# Mutating a minibinder against a GNAT acetyltransferase domain

The target is an acetyltransferase (GNAT) domain-containing protein from Nitrobacteraceae.

Target sequence: MFVRLPLEEELGTFVELARMAMAESYPDEPFSEQAAAATFRRYLDTAAPTFFFCDDRGRVAGVLQATISAFDFSDGIFTTLCGTFVHPDYRGTRAAALLIAEFCRWSDRLGAVKSTGGNDNRLTTERTTRLLGHFGFERVGAFVTRKRGA

Starting binder: MSKELLKLAKQSAYAMDVVRAYAPEDGQDVYDFYISKGKKRGFTEEELKELEEAFLEELEKYDQ

The predicted pose of the binder on its target:
């Protein structure tokens, strides 16, 4: 299995992976095929966001979403690991590790001064935290959210 | 060579550079995937040969 960039003809595969990831991470939020397709077109046109696929003999085992940001008061850039989703049939494989390894290498090649990760879903596991720690990620704070009107 | 062919060559070179770093035993899977994609896109045998040549040229850029 290897990491590669999504191809333009893989819109259908991307949308189905996004559907599964959204259902897992934010089960109370409605999925929009149109929004997922628009996101994939932005990736194809601008690489912002960017995506990595983990390929297992032509089947996509997982996806990682990443972004690049500039600091407001410095010349440096930083990267963000927005999320990683591994297809249930590939849980327990090296798919997540390969995706995160390439994210780190990609970030280093860009000259990013740091990488950040985290989101407001409640699915971050001890296993996921250990995996990120293997790549040098440190827990530096808490992710906080506010529902509308709270 | 076409823009489509060159783009696929660049994508395959990227994937080969990644696989060499983390799972070099899977390098044949990268090659097989991108040749199969060329065939599915309707590349002729001449275009598939051009794809392989362009892939090698693009891959060399990662060795610098």
């Amino acid at each position: 299995m290897f990491v590669r960039l999504p191809l333009e003809e893989e819109l259908g595969t991307f949308v189905e992976l996004a559907r599964m990831a959204m259902a897992e991470s934010y089960p109370d939020e409605p999925f929009s095929e149109q929004a997922a397709a628009a996101t994939f077109r932005r990736y194809l046109d601008t690489a912002a966001p960017t995506f990595f696929f983990c390929d297992d003999r032509g089947r996509v085992a997982g996806v990682l979403q990443a972004t690049i940001s500039a600091f407001d008061f410095s010349d440096g850039i930083f990267t963000t690991l927005c999320g990683t989703f591994v297809h249930p049939d590939y849980r327990g494989t090296r798919a997540a590790a390969l995706l995160i390894a390439e994210f780190c290498r990609w970030s280093d090649r860009l000259g990013a001064v740091k990488s950040t990760g985290g989101n407001d879903n409640r699915l971050t596991t001890e296993r996921t935290t250990r995996l990120l720690g293997h790549f040098g990620f440190e827990r530096v704070g808490a992710f906080v959210t506010r529902k509308r009107g709270a | 060579m076409s823009k489509e062919l060159l783009k696929l060559a660049k994508q395959s070179a990227y994937a080969m550079d990644v696989v060499r770093a983390y799972a070099p035993e899977d390098g044949q899977d990268v090659y097989d995937f991108y040749i199969s994609k060329g065939k599915k896109r309707g590349f002729t045998e001449e275009e598939l040969k051009e794809l392989e040549e362009a892939f090698l040229e693009e891959l060399e850029k990662y060795d610098q």

All structures and outcomes here are predictions from modeled interfaces, not measurements.

## Round 1

Problem: How does the binder fare with D to N at position 17 and K to Q at position 37?

Solution: It ranks far lower, with no reliable pose. The parent's D17 (helix 1) forms salt bridges with target R105 and R109, and its K37 (helix 2) pairs with target E9. Neutral amides cannot replace these charges, though either mutation could be responsible.

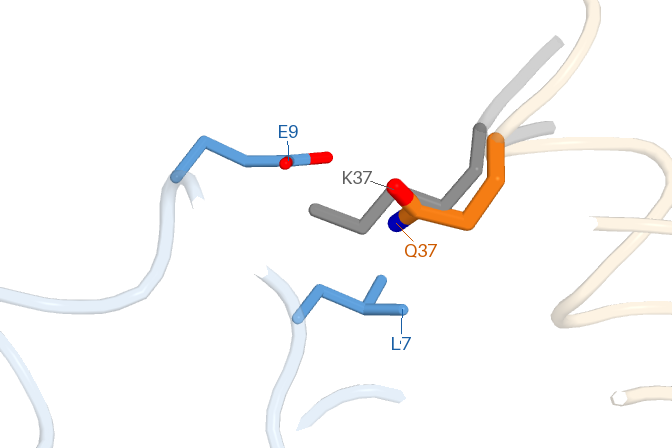
K to Q at position 37 near target L7 and E9, with the old side chain gray, the new orange and target residues blue. These views use one predicted model apiece and draw its polar contacts as dashes; only those that persist from model to model count as bonds in the text.

## Round 2

Problem: What does K to I at position 37 do alone?

Solution: It is predicted to be advantageous and is carried forward. Isoleucine gives up the salt bridge to target E9 but still packs against target L7, suggesting that nonpolar contact matters more here than charge.

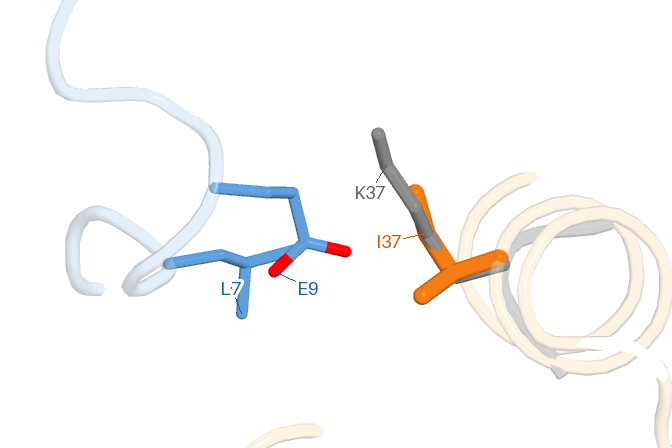
K to I at position 37, near target L7 and E9.

## Round 3

Problem: What follows from D to K at position 17 with F to K at position 33?

Solution: The pair is predicted to be severely damaging, leaving the pose uncertain. K17 would likely repel the target's arginines. Helix 2 also loses F33, whose ring rests against target F2, R4, L7, D55 and G58.

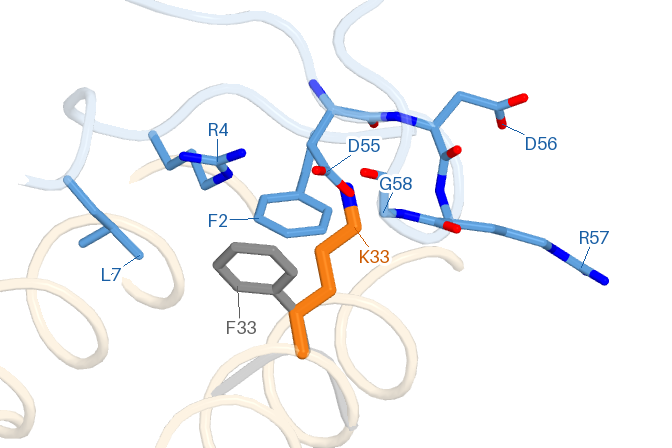
F to K at position 33, overlaid on the parent's pose, near target F2, R4, L7 and D55.

## Round 4

Problem: How does helix 1 take K to P at position 3?

Solution: The mutation is predicted to be tolerated, ranking about level, and the parent stays. Neither residue steadily touches the target, and proline often fits a helix's first turn.

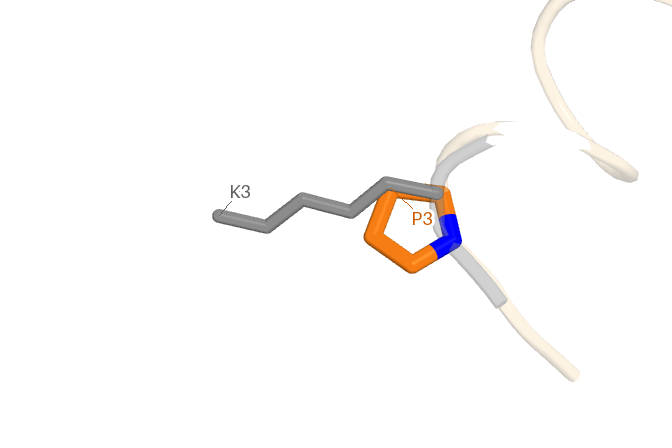
K to P at position 3, with no target residue close enough to draw.

## Round 5

Problem: Where does helix 1 stand with L to Y at position 8 and Y to E at position 22?

Solution: The design ranks much lower and has no dependable pose. The parent's Y22 packs against target A101, E102 and R105 and hydrogen-bonds to the A101 backbone. Its L8 makes no lasting target contact, but a bulkier replacement might disturb the binder's fold.

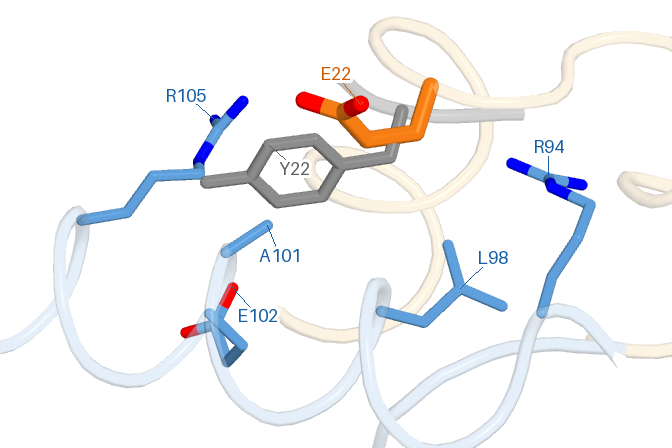
Y to E at position 22, near target A101, E102 and R105.

## Round 6

Problem: How does helix 2 respond to V to L at position 30 and F to V at position 33?

Solution: The change is predicted to be highly damaging, and no clear pose emerges. Both original residues lie against target F2. The replacements remain hydrophobic, so shape probably matters: valine lacks the ring's reach, and leucine may crowd position 30.

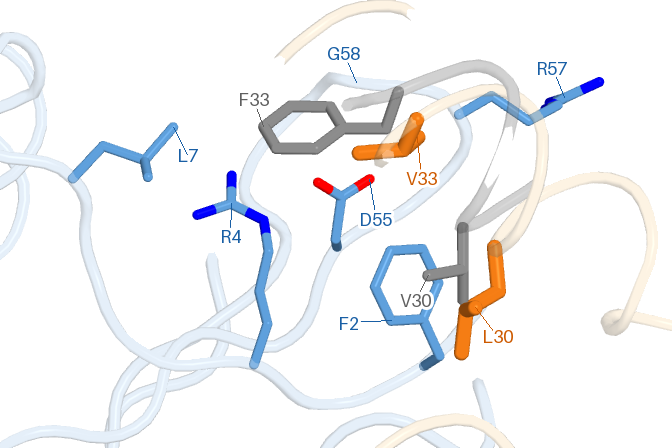
V to L at position 30 and F to V at position 33, near target F2, R4 and L7.

## Round 7

Problem: What comes of Y to M at position 34 with R to V at position 41, both in helix 2?

Solution: The variant ranks far below the parent, without a trustworthy pose. Binder Y34 only grazes target R4, L5 and L7, while R41 forms a salt bridge with target E9. Losing that pairing may hurt, but it is not tested alone.

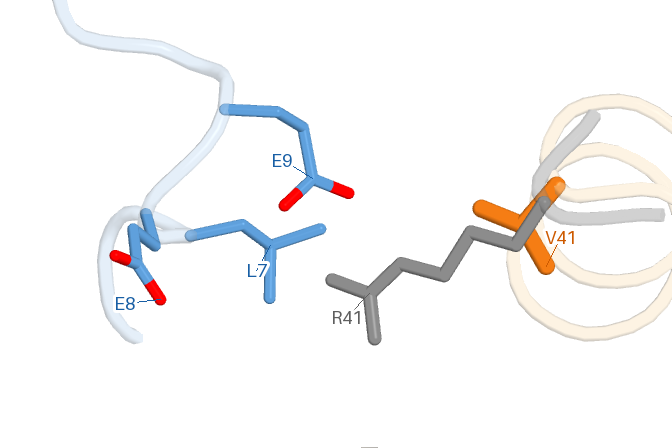
R to V at position 41, near target L7, E8 and E9.

## Round 8

Problem: What is the effect of D to Q at position 17 with Y to W at position 34?

Solution: Together they are predicted to be strongly damaging. Binder W34 packs against target R4 and L7, but Q17 offers only a hydrogen bond to target R105 in place of the salt bridges. Binder D29 also loses target F2. The added packing apparently cannot compensate.

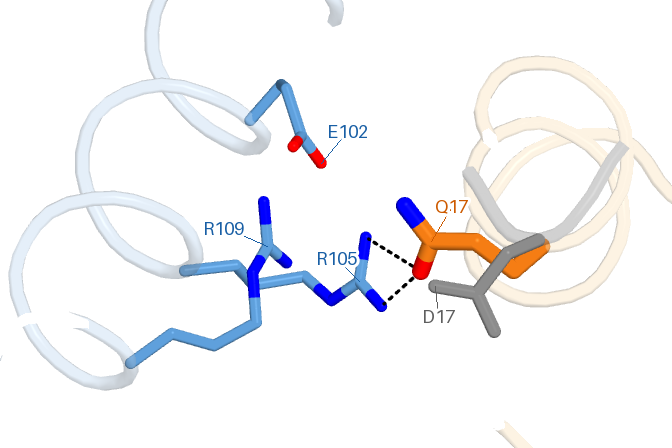
D to Q at position 17, near target R105 and R109.

## Round 9

Problem: How does the binder fare with E to D at position 25, in a loop, and F to L at position 33?

Solution: It ranks much lower, and its placement is unresolved. The parent's E25 only brushes target R94, so losing the broad, flat ring of F33 is the likelier cause.

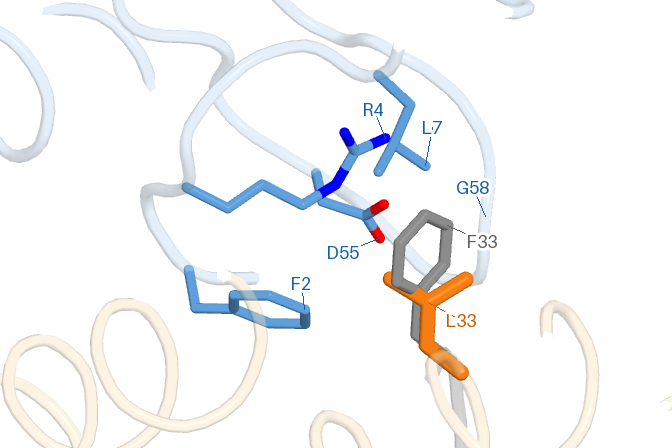
F to L at position 33, near target F2, R4 and L7.

## Round 10

Problem: What does A to R at position 15, in helix 1, do?

Solution: This single mutation is predicted to be severely damaging, with no convincing pose. Binder A15 sits against target F2, near R4, where a long, positive side chain probably finds neither room nor a compatible charge.

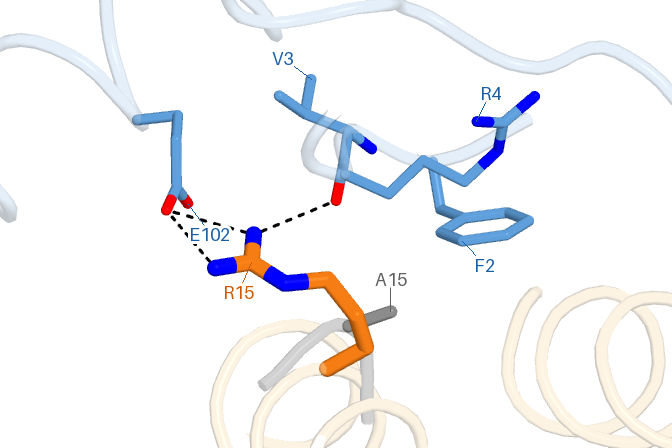
A to R at position 15, near target F2, V3 and R4.

## Round 11

Problem: What follows from Y to M at position 22 with D to K at position 26, in the loop?

Solution: The design ranks far lower. Binder M22 packs against target L98 and A101 but loses E102, R105 and the backbone hydrogen bond. K26 merely skims target M1, whose backbone D26 hydrogen-bonds in the parent. Either loss could contribute.

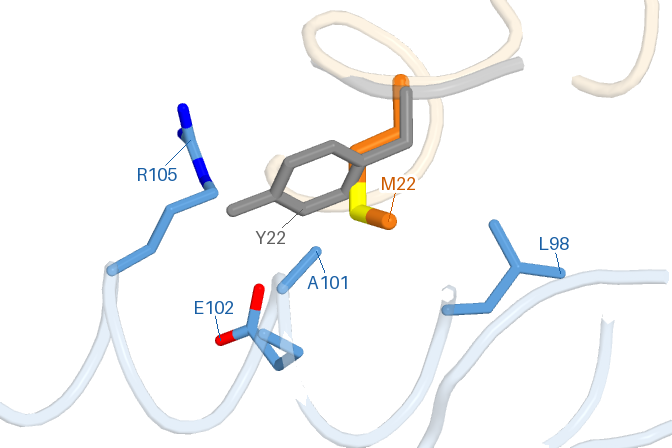
Y to M at position 22, near target L98, A101, E102 and R105.

## Round 12

Problem: How does helix 2 take F to H at position 33 and I to N at position 37?

Solution: The pair is predicted to be highly damaging, and no firm pose results. Both parent residues pack against target L7, and polar replacements probably suit that nonpolar patch poorly.

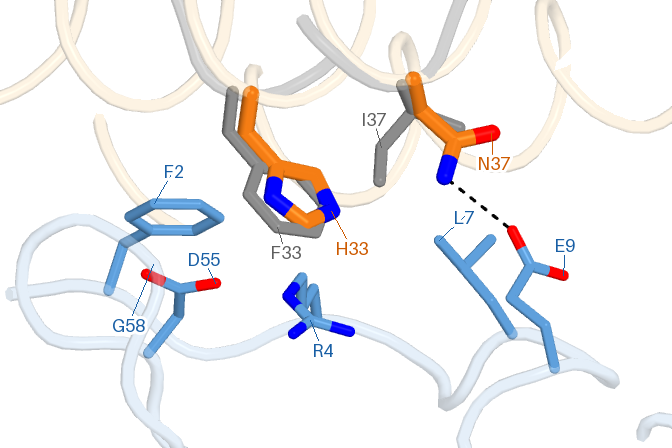
F to H at position 33 and I to N at position 37, near target F2, R4 and L7.

## Round 13

Problem: What comes of D to N at position 17 with A to G at position 23, in the loop?

Solution: The variant ranks far below the parent. Binder N17 no longer holds target R105 or R109, G23 loses alanine's light touch on target M1 and R94, and Y22 slips off target A101 and E102. Every variant lacking D17 fares badly, implicating its charge, though each carries a second mutation.

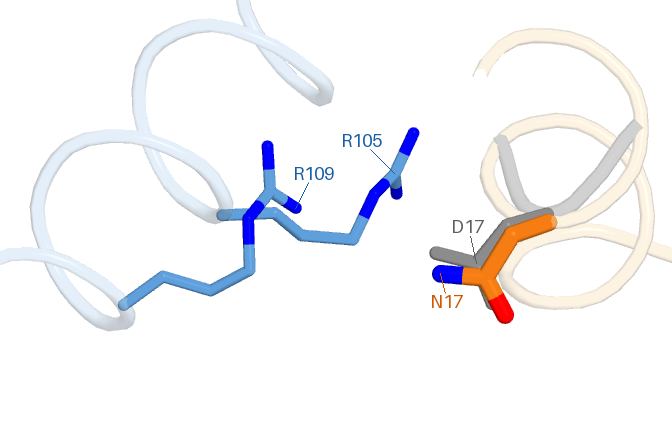
D to N at position 17, near target R105 and R109.

## Round 14

Problem: What is the effect of Y to E at position 22 with G to E at position 27, in helix 2?

Solution: The combination is predicted to be advantageous and becomes the parent. Binder E22 packs against target L98, A101 and E102 and hydrogen-bonds to the E102 backbone, despite their like charges. Position 27 has no steady target contact either way, though replacing glycine may stabilize the helix. E22 also appears in round 5, so the accompanying mutations likely matter, and contacts alone do not explain the gain.

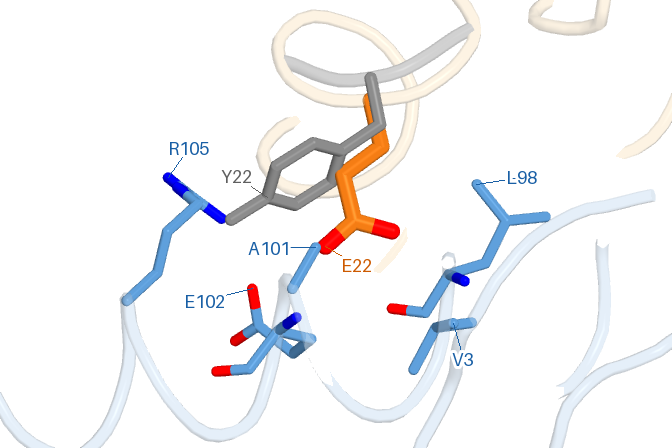
Y to E at position 22, near target L98, A101 and E102.

## Round 15

Problem: How does the binder fare with V to N at position 18, in helix 1, and A to D at position 23?

Solution: It ranks much lower despite new polar contacts. Binder N18 hydrogen-bonds to target E102, R105 and the V3 backbone, and D23 pairs with target R94. However, binder E22 loses its packing on target A101 and its backbone hydrogen bond. Burying polar groups may cost more than the new bonds return.

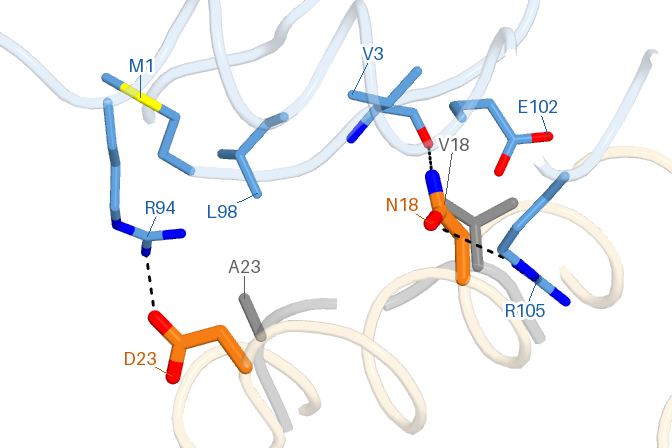
V to N at position 18 and A to D at position 23, near target V3, R94, E102 and R105.

## Round 16

Problem: What follows from E to L at position 22 with D to S at position 26?

Solution: The design ranks higher, and both mutations are kept. Binder L22 packs against target A101, E102 and R105 and makes a backbone hydrogen bond with R94, while S26 preserves the bond to the target M1 backbone. Removing the negative charge beside target E102 plausibly helps, but neither mutation is isolated.

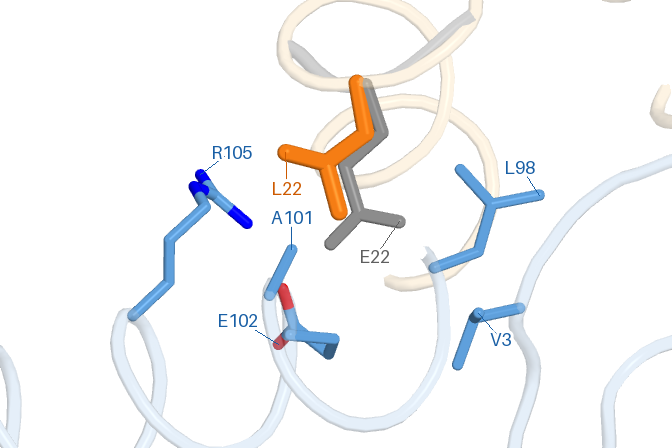
E to L at position 22, near target A101, E102 and R105.

## The final design and what the target wants

The round 16 design is the best overall, ranking far higher than the start with a confidently predicted interface. It carries L22, S26, E27 and I37.

Final binder: MSKELLKLAKQSAYAMDVVRALAPESEQDVYDFYISIGKKRGFTEEELKELEEAFLEELEKYDQ

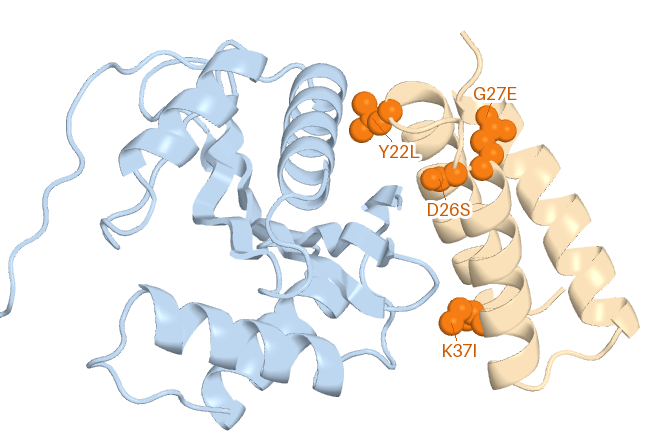
The final complex, with the target pale blue, the binder pale orange and side chains that differ from the start as orange spheres.

The predictions favor close nonpolar packing around target F2 and L7, supplied by a small A15, compact V19 and V30, aromatic F33 and aliphatic I37. Along the target's helical face, they favor binder Y14 and V18 against E102, and L22 against A101, E102 and R105, although position 22 accepts different chemistry depending on context.

The favored polar contacts pair binder D17 with target R105 and R109, binder E25 with target R94, and binder R41 with target E9. A short hydrogen-bonding side chain at position 26 meets the target M1 backbone.

The predictions argue directly against arginine at position 15. Less certainly, because the evidence comes from paired mutations, they disfavor removing the charges at 17 or 41, replacing F33, placing lysine at 26, or putting polar amides at 18 or 37.